Binding a helical surface of a DUF2019 domain-containing protein

The surface that the binder covers is built from several helices and the neighbouring loops of a DUF2019 domain-containing protein from Bacteroidota. It combines a hydrophobic patch of methionine, tryptophan and leucine with a more polar flank of histidine, asparagine and lysine. The binder is a 72-residue minibinder with three helices. All structures and binding effects here are model predictions, and experiments might show something different.

Target sequence: MDKLITDYIELATNHVELLFDGDSKKANKIHKKLMDIVLKIRKDKSLHGLYFDLLENKIITVRMWTAVEFSNTFEEKALRKLIEIEKLDSILSLTAYSLIDSIKKGMIKKVNWIDE

Starting binder: NKLRQRAKRALPAINFLLSFFEDEDVEEAEEVVEEKVEEILEMVKDDEEFKEEVIDFKEDVIEFIEEIKKKK

At the start, binder helix 1 lays F16 against the target's M64, W65 and L99, while its N15 hydrogen bonds to the polar flank. Binder helix 3 runs along that flank, placing D60, F64 and I68 against the target stretch from S24 to M35. Each variant is made from the running best and compared with it, and mutations always refer to the binder.

The first variant is R9E, in helix 1, where the arginine only grazes target F20, I91, L94 and T95. Predicted affinity is higher, and R9E is carried forward. The glutamate rests against target L94 and makes a backbone hydrogen bond to T95, and binder A10 also reaches L94. A shorter side chain may fit this largely nonpolar spot more easily, though the charge reversal could also matter.

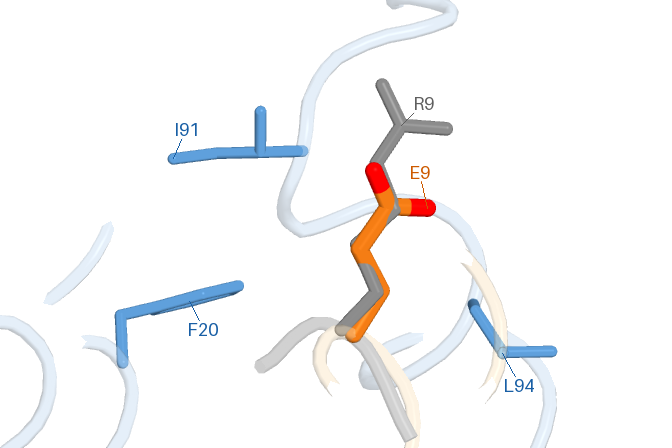
R9E near target F20, I91 and L94, with the old side chain gray, the new one orange and target residues blue. Only one of the repeated predictions is pictured each time, with dashes for its possible hydrogen bonds; the text counts only contacts that most of the models share.

E24N removes a charge from the loop after helix 1, at a residue with no lasting target contact. The mutation is computed to be unfavorable and is dropped. The asparagine brushes target M107, binder F20 gains a main-chain hydrogen bond with target K109, and binder A10 leaves target L94. These small shifts do not explain the loss.

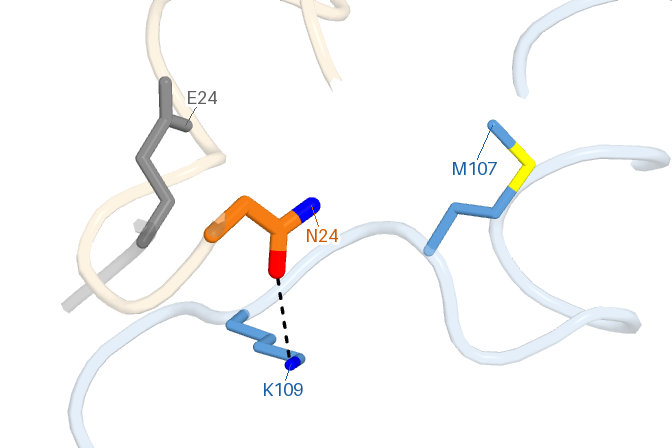
E24N beside target M107 and K109.

The next variant pairs F16I with A29Q. Binder F16 lies against target H15, M64, W65 and L99, whereas A29, in helix 2, is off the interface. Predicted affinity is about the same, so the running best stays. Isoleucine keeps target W65 and L99 and trades H15 and M64 for V68. A branched aliphatic side chain can apparently stand in for the ring, at least alongside A29Q.

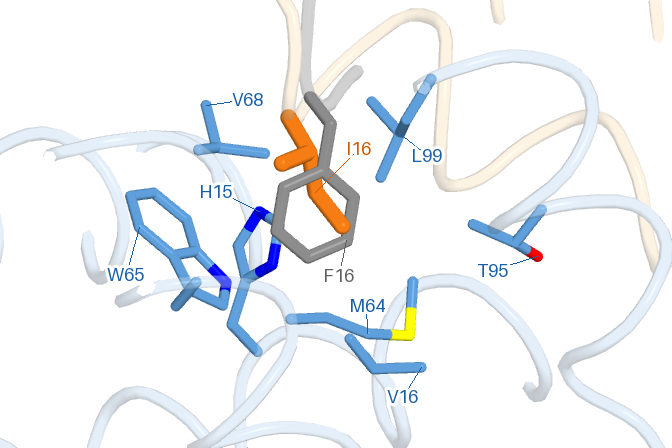
F16I among target H15, M64, W65, V68 and L99.

P12V, F20R and D23F come together. In helix 1, binder P12 touches target L19 and F20, and the binder's own F20 touches target M107, I108 and K109; loop residue D23 skims target K109. Predicted affinity increases, and all three mutations are kept. V12 retains the proline's partners, and F23 has no steady contact. R20 lies along target W65, V68 and I108 and forms a main-chain hydrogen bond with K109. Nearby, binder F21 meets target S102 and I108, and the backbone of binder E22 bonds to that of target M107. Removing proline may ease the helix, and backbone pairing may secure its end, but no single mutation can take the credit.

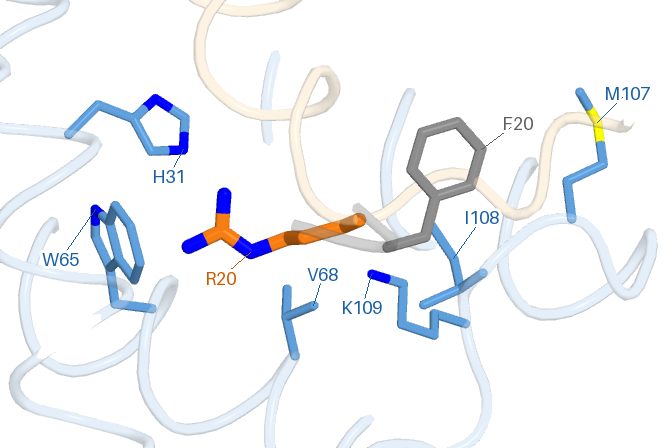
F20R with target W65, V68, M107, I108 and K109.

Q5L changes a glutamine early in helix 1 that lightly touches target F20 and I91. Predicted affinity hardly moves, and glutamine stays. Leucine does settle against target F20, but a hydrophobic contact at the rim may bury too little surface to matter.

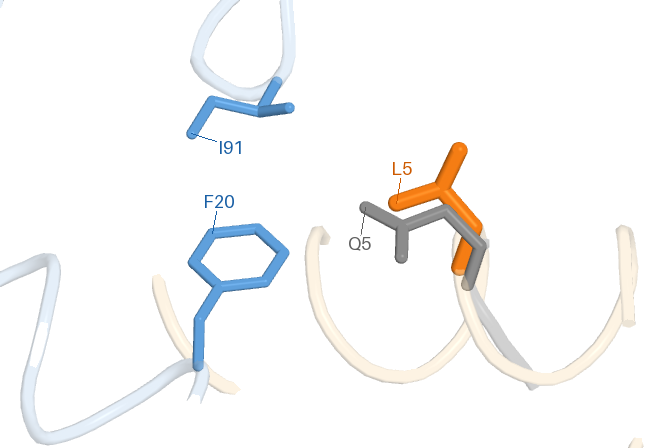
Q5L next to target F20 and I91.

E9M and A13Y alter neighbouring turns of helix 1, where E9 now contacts target F20 and I91, and A13 sits on target T95 with a backbone hydrogen bond. The pair is computed to be roughly neutral and is not kept. Methionine contacts target I91, L94 and T95, while tyrosine reaches S98 and L99 and hydrogen bonds to S102. However, binder F16, L17 and F21 lose target T95, L99 and S102, respectively, so the new contacts may simply replace old ones.

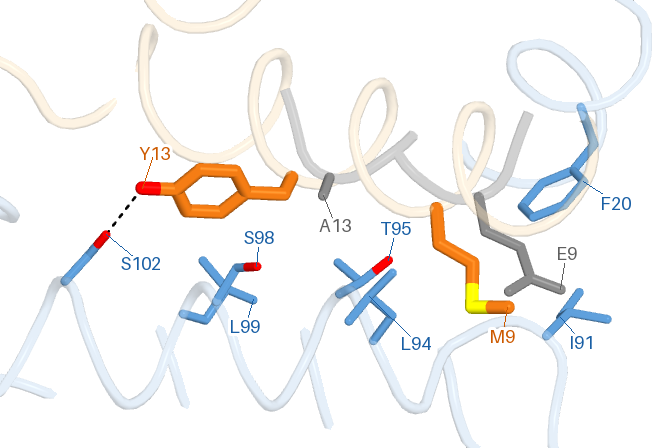
E9M and A13Y along target I91, L94, T95, S98, L99 and S102.

Another variant replaces three phenylalanines through F16L, F57Q and F64L. F16 occupies the hydrophobic patch; in helix 3, F57 grazes target L19 and S24, and F64 covers target N28, H31 and K32. The calculation disfavors the set, which is discarded. L16 loses target H15 and T95, Q57 meets target S24, and L64 keeps the same partners as the ring. Binder R20 also loses target W65 and its main-chain bond to K109. The leucines may fill their sites less completely, although the effects cannot be separated.

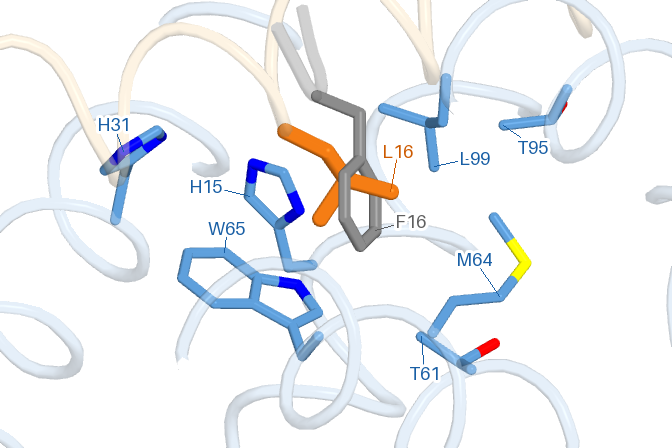
F16L among target H15, M64, W65, T95 and L99.

K36R exchanges one basic residue for another at a helix 2 position clear of the target. Predicted affinity is essentially unchanged, and lysine remains. Arginine finds no partner either, as one might expect of a conservative change outside the interface.

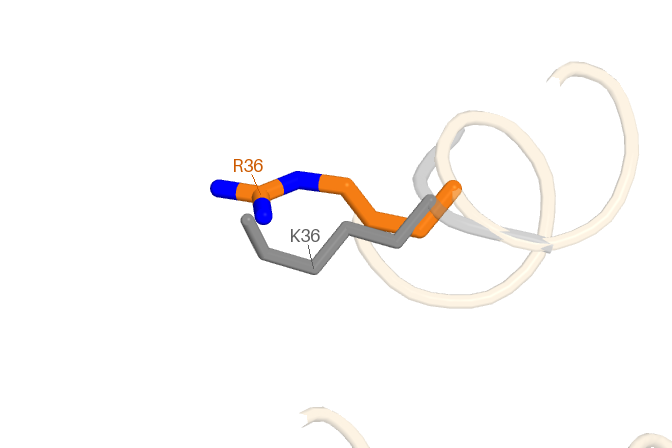
K36R, with no target residue near enough to draw.

Next come F16I, R20E and D60Q. F16 and R20 both touch target W65 in the hydrophobic patch, while D60, in helix 3, hydrogen bonds to target S24 and N28 and forms a salt bridge with K25. The calculation neither favors nor disfavors the combination, so the running best stands. I16 again contacts target W65, V68 and L99. E20 keeps the main-chain bond to target K109 but approaches the like-charged E69, and Q60 loses the salt bridge and the hydrogen bond to target S24. New hydrogen bonds from binder E9 to the backbone of target S93 and L94 may offset these apparent costs.

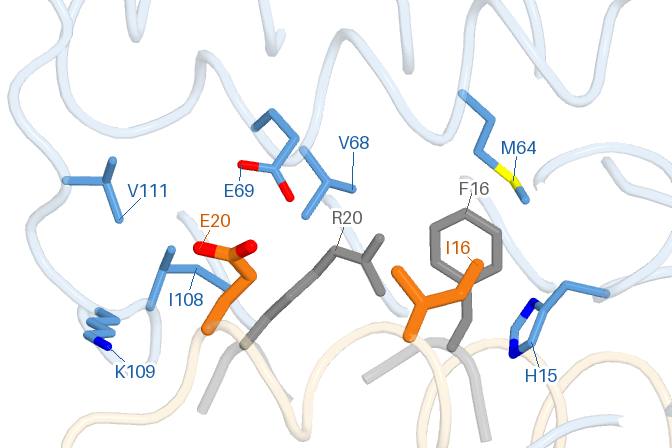
F16I and R20E with target M64, V68, E69, I108 and K109.

E9F puts an aromatic ring where the glutamate lies against target F20 and I91. Predicted affinity is much lower, and E9 is retained. The ring keeps both partners and adds target L94, so the contacts alone do not account for the drop. Since glutamate also outperforms arginine, the site may tolerate bulk poorly or prefer a negative charge. Hydrophobic neighbours do not always call for a large hydrophobic residue.

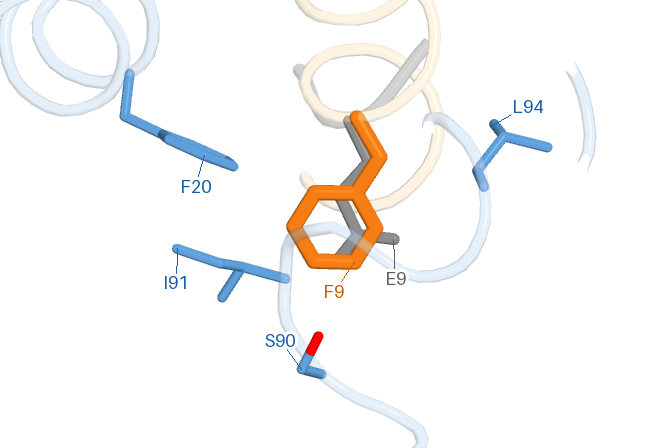
E9F near target F20, S90, I91 and L94.

F16M, F64L and K69A change the ring in the hydrophobic patch, the ring over target N28, H31 and K32, and a helix 3 lysine without a target partner. Predicted affinity decreases, and none is adopted. Methionine holds target M64, W65 and L99 but loses H15 and T95, L64 keeps its neighbours, and binder S19 loses its hydrogen bond to target H31. Both variants containing F64L are disfavored, which casts suspicion on it, but both also change F16.

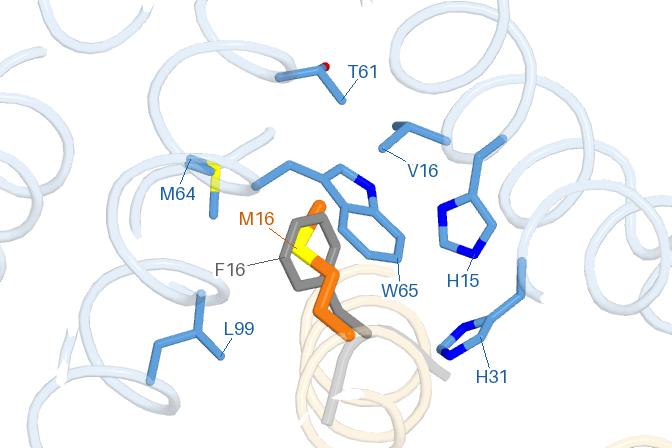
F16M among target H15, M64, W65 and L99.

N15E alters a helix 1 asparagine that hydrogen bonds to target H15, N28 and H31 and touches L19. The mutation is computed to be favorable and joins the running best. Glutamate gives up target N28 but keeps hydrogen bonds to both histidines and now also lies against them. Its extra length and charged carboxylate, a good hydrogen bond acceptor, probably suit this pair of rings.

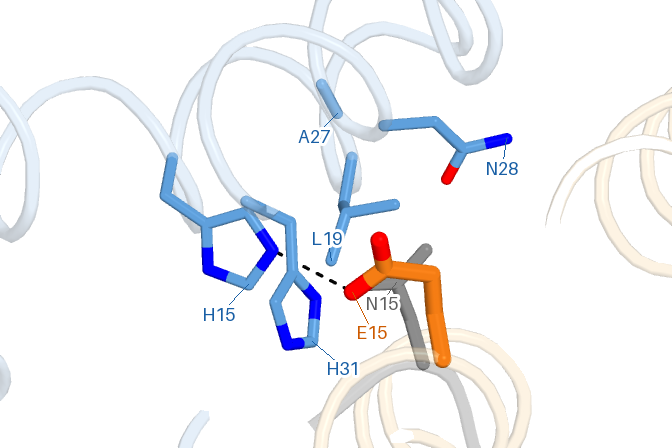
N15E with target H15, L19, N28 and H31.

L11F enlarges a helix 1 residue that makes no steady contact with the target. The calculation disfavors it, so leucine stays. The ring only skims target L19, while binder E15 no longer lies against target H31 and binder F16 leaves target T95. The added bulk may shift the helix away from more useful contacts.

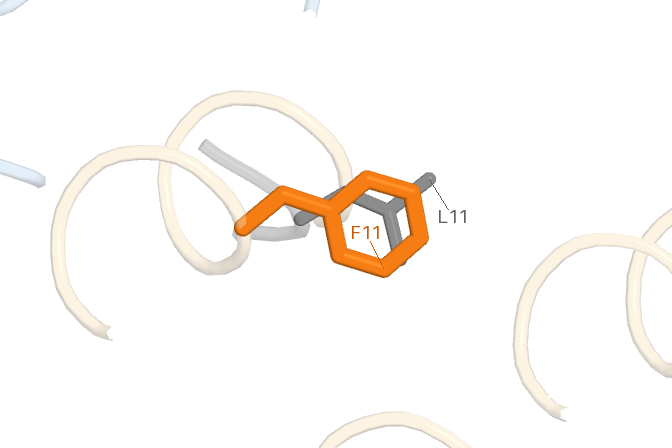
L11F, with no target residue within drawing range.

F64E places a carboxylate in helix 3, where the ring currently rests on target N28 and H31. Predicted affinity decreases sharply, and the mutation is rejected. Glutamate touches only target K32, without a salt bridge, and binder S19 loses hydrogen bonds to target H31 and K109. Polar residues also offer surfaces for packing, and this stretch seems to prefer a broad ring over a charge complementary to its lysine.

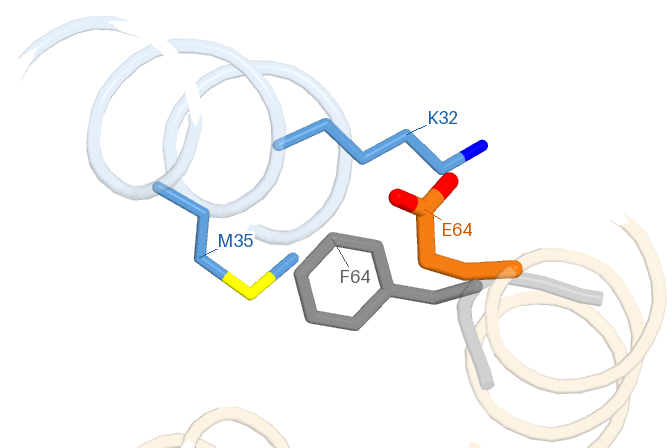
F64E near target K32 and M35, with the old binder overlaid on the new pose.

The following variant combines E9A, E24N and V32I. E9 touches target I91, while loop residue E24 and helix 2 residue V32 have no steady partners. This set is computed to be unfavorable and is left behind. A9 contacts target I91, L94 and T95, I32 reaches target M107, and N24 stays free; binder F21 and E22 lose target S102 and K109, respectively. E24N, already disfavored alone, may contribute, as may the loss of E9.

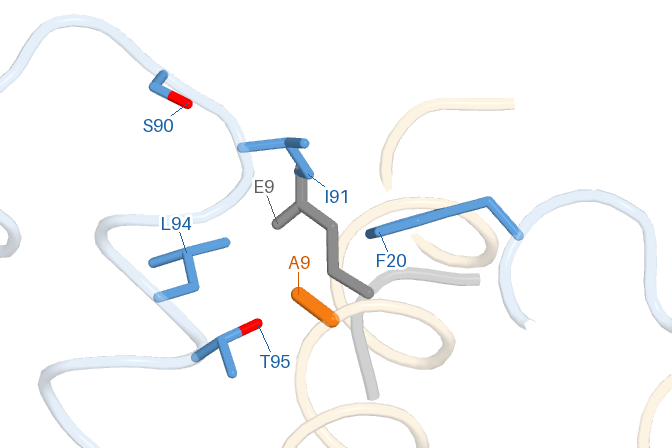
E9A beside target F20, I91, L94 and T95.

I68L and K71M lie toward the end of helix 3, where I68 touches target M35 and K71 now has no lasting contact. The calculation favors the pair, and both are carried forward. Leucine keeps target M35, and methionine lies against target K32. In the starting design, binder K71 sits close to that same lysine, so methionine may relieve repulsion while covering the lysine's aliphatic stem. Leucine also generally suits helices better than isoleucine, and either mutation could be responsible.

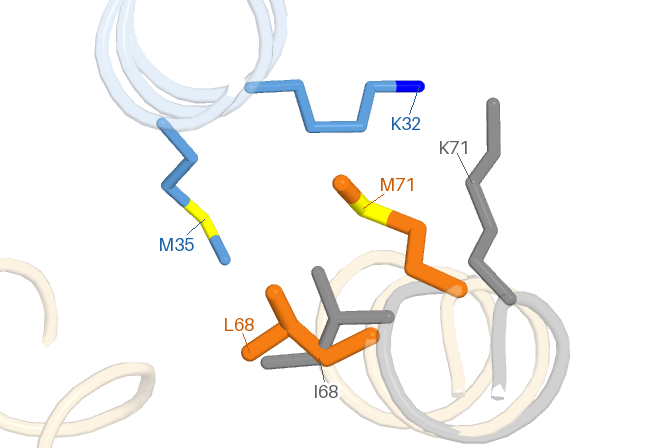
I68L and K71M against target K32 and M35.

R6A trims an arginine early in helix 1 that has no steady target partner. Predicted affinity is far lower, so R6 stays. Alanine makes no contact either, but binder V12 loses target V16, binder A13 its backbone hydrogen bond to target T95, and binder F16 its contact with target V68. The arginine may help position the helix indirectly, though the size of the effect is unexplained.

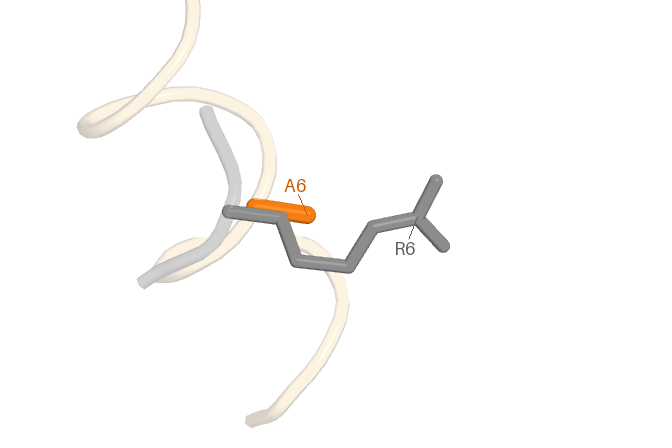
R6A, with no target residue close enough to show.

Q5L, E24N and K36R now appear together; of the old residues, only Q5 reaches the target, brushing its F20. Predicted affinity is lower, and the running best is unchanged. L5 rests on target F20, N24 and R36 remain without partners, and binder A13 loses its hydrogen bond to target T95. Because Q5L and K36R are each neutral alone in an earlier design, E24N is the likeliest cause.

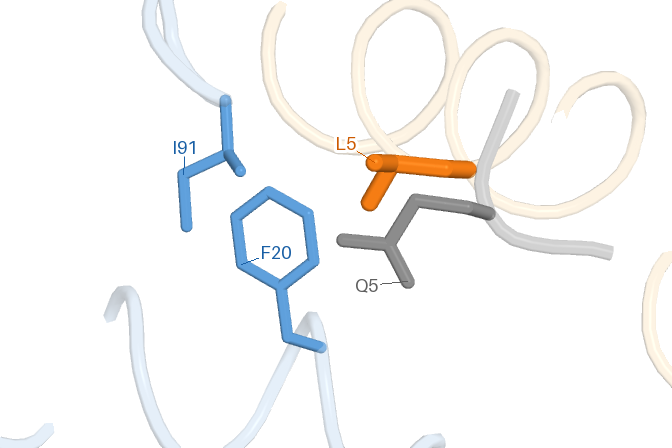
Q5L alongside target F20 and I91.

The best design overall carries R9E, P12V, N15E, F20R, D23F, I68L and K71M. Its predicted affinity is much higher than that of the starting binder, and its interface is modelled with confidence.

Final binder: NKLRQRAKEALVAIEFLLSRFEFEDVEEAEEVVEEKVEEILEMVKDDEEFKEEVIDFKEDVIEFIEELKKMK

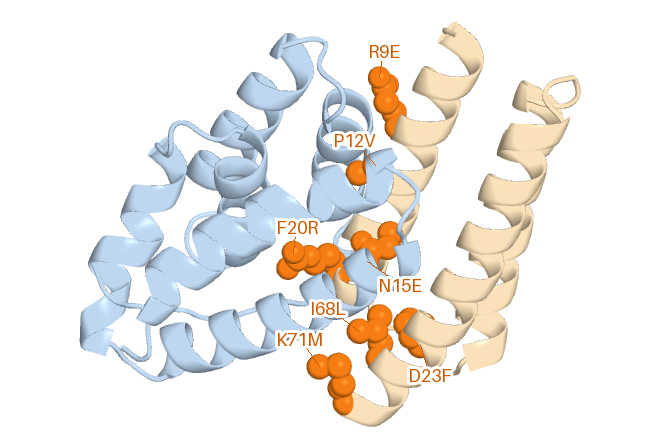
The final complex, with the target pale blue, the binder pale orange and side chains that differ from the start as orange spheres.

Against this target, the predictions favor a binder whose helix 1 places a large hydrophobic residue at position 16 on target W65 and L99, and a glutamate at position 15 against target H15 and H31. Phenylalanine serves at 16, and isoleucine is tolerated in the combinations tried. Glutamate is preferred to arginine or phenylalanine at position 9, beside target I91. Valine at 12, arginine at 20 and phenylalanine at 23 are favored as a group, with the backbone at 20 bonded to target K109. Binder R20 also forms a salt bridge with target E69 in the final model, although the neutral variant containing R20E suggests that this charge is not essential.

On helix 3, the predictions favor phenylalanine at 64 across target N28, H31 and K32, followed by leucine at 68 and methionine at 71 against target M35 and K32. They argue most strongly against an aromatic ring at binder position 9, a carboxylate at 64 and trimming R6 to alanine, and also against L11F and E24N. Binder R6, L11 and E24 make no steady target contact, yet the predictions favor keeping each of them.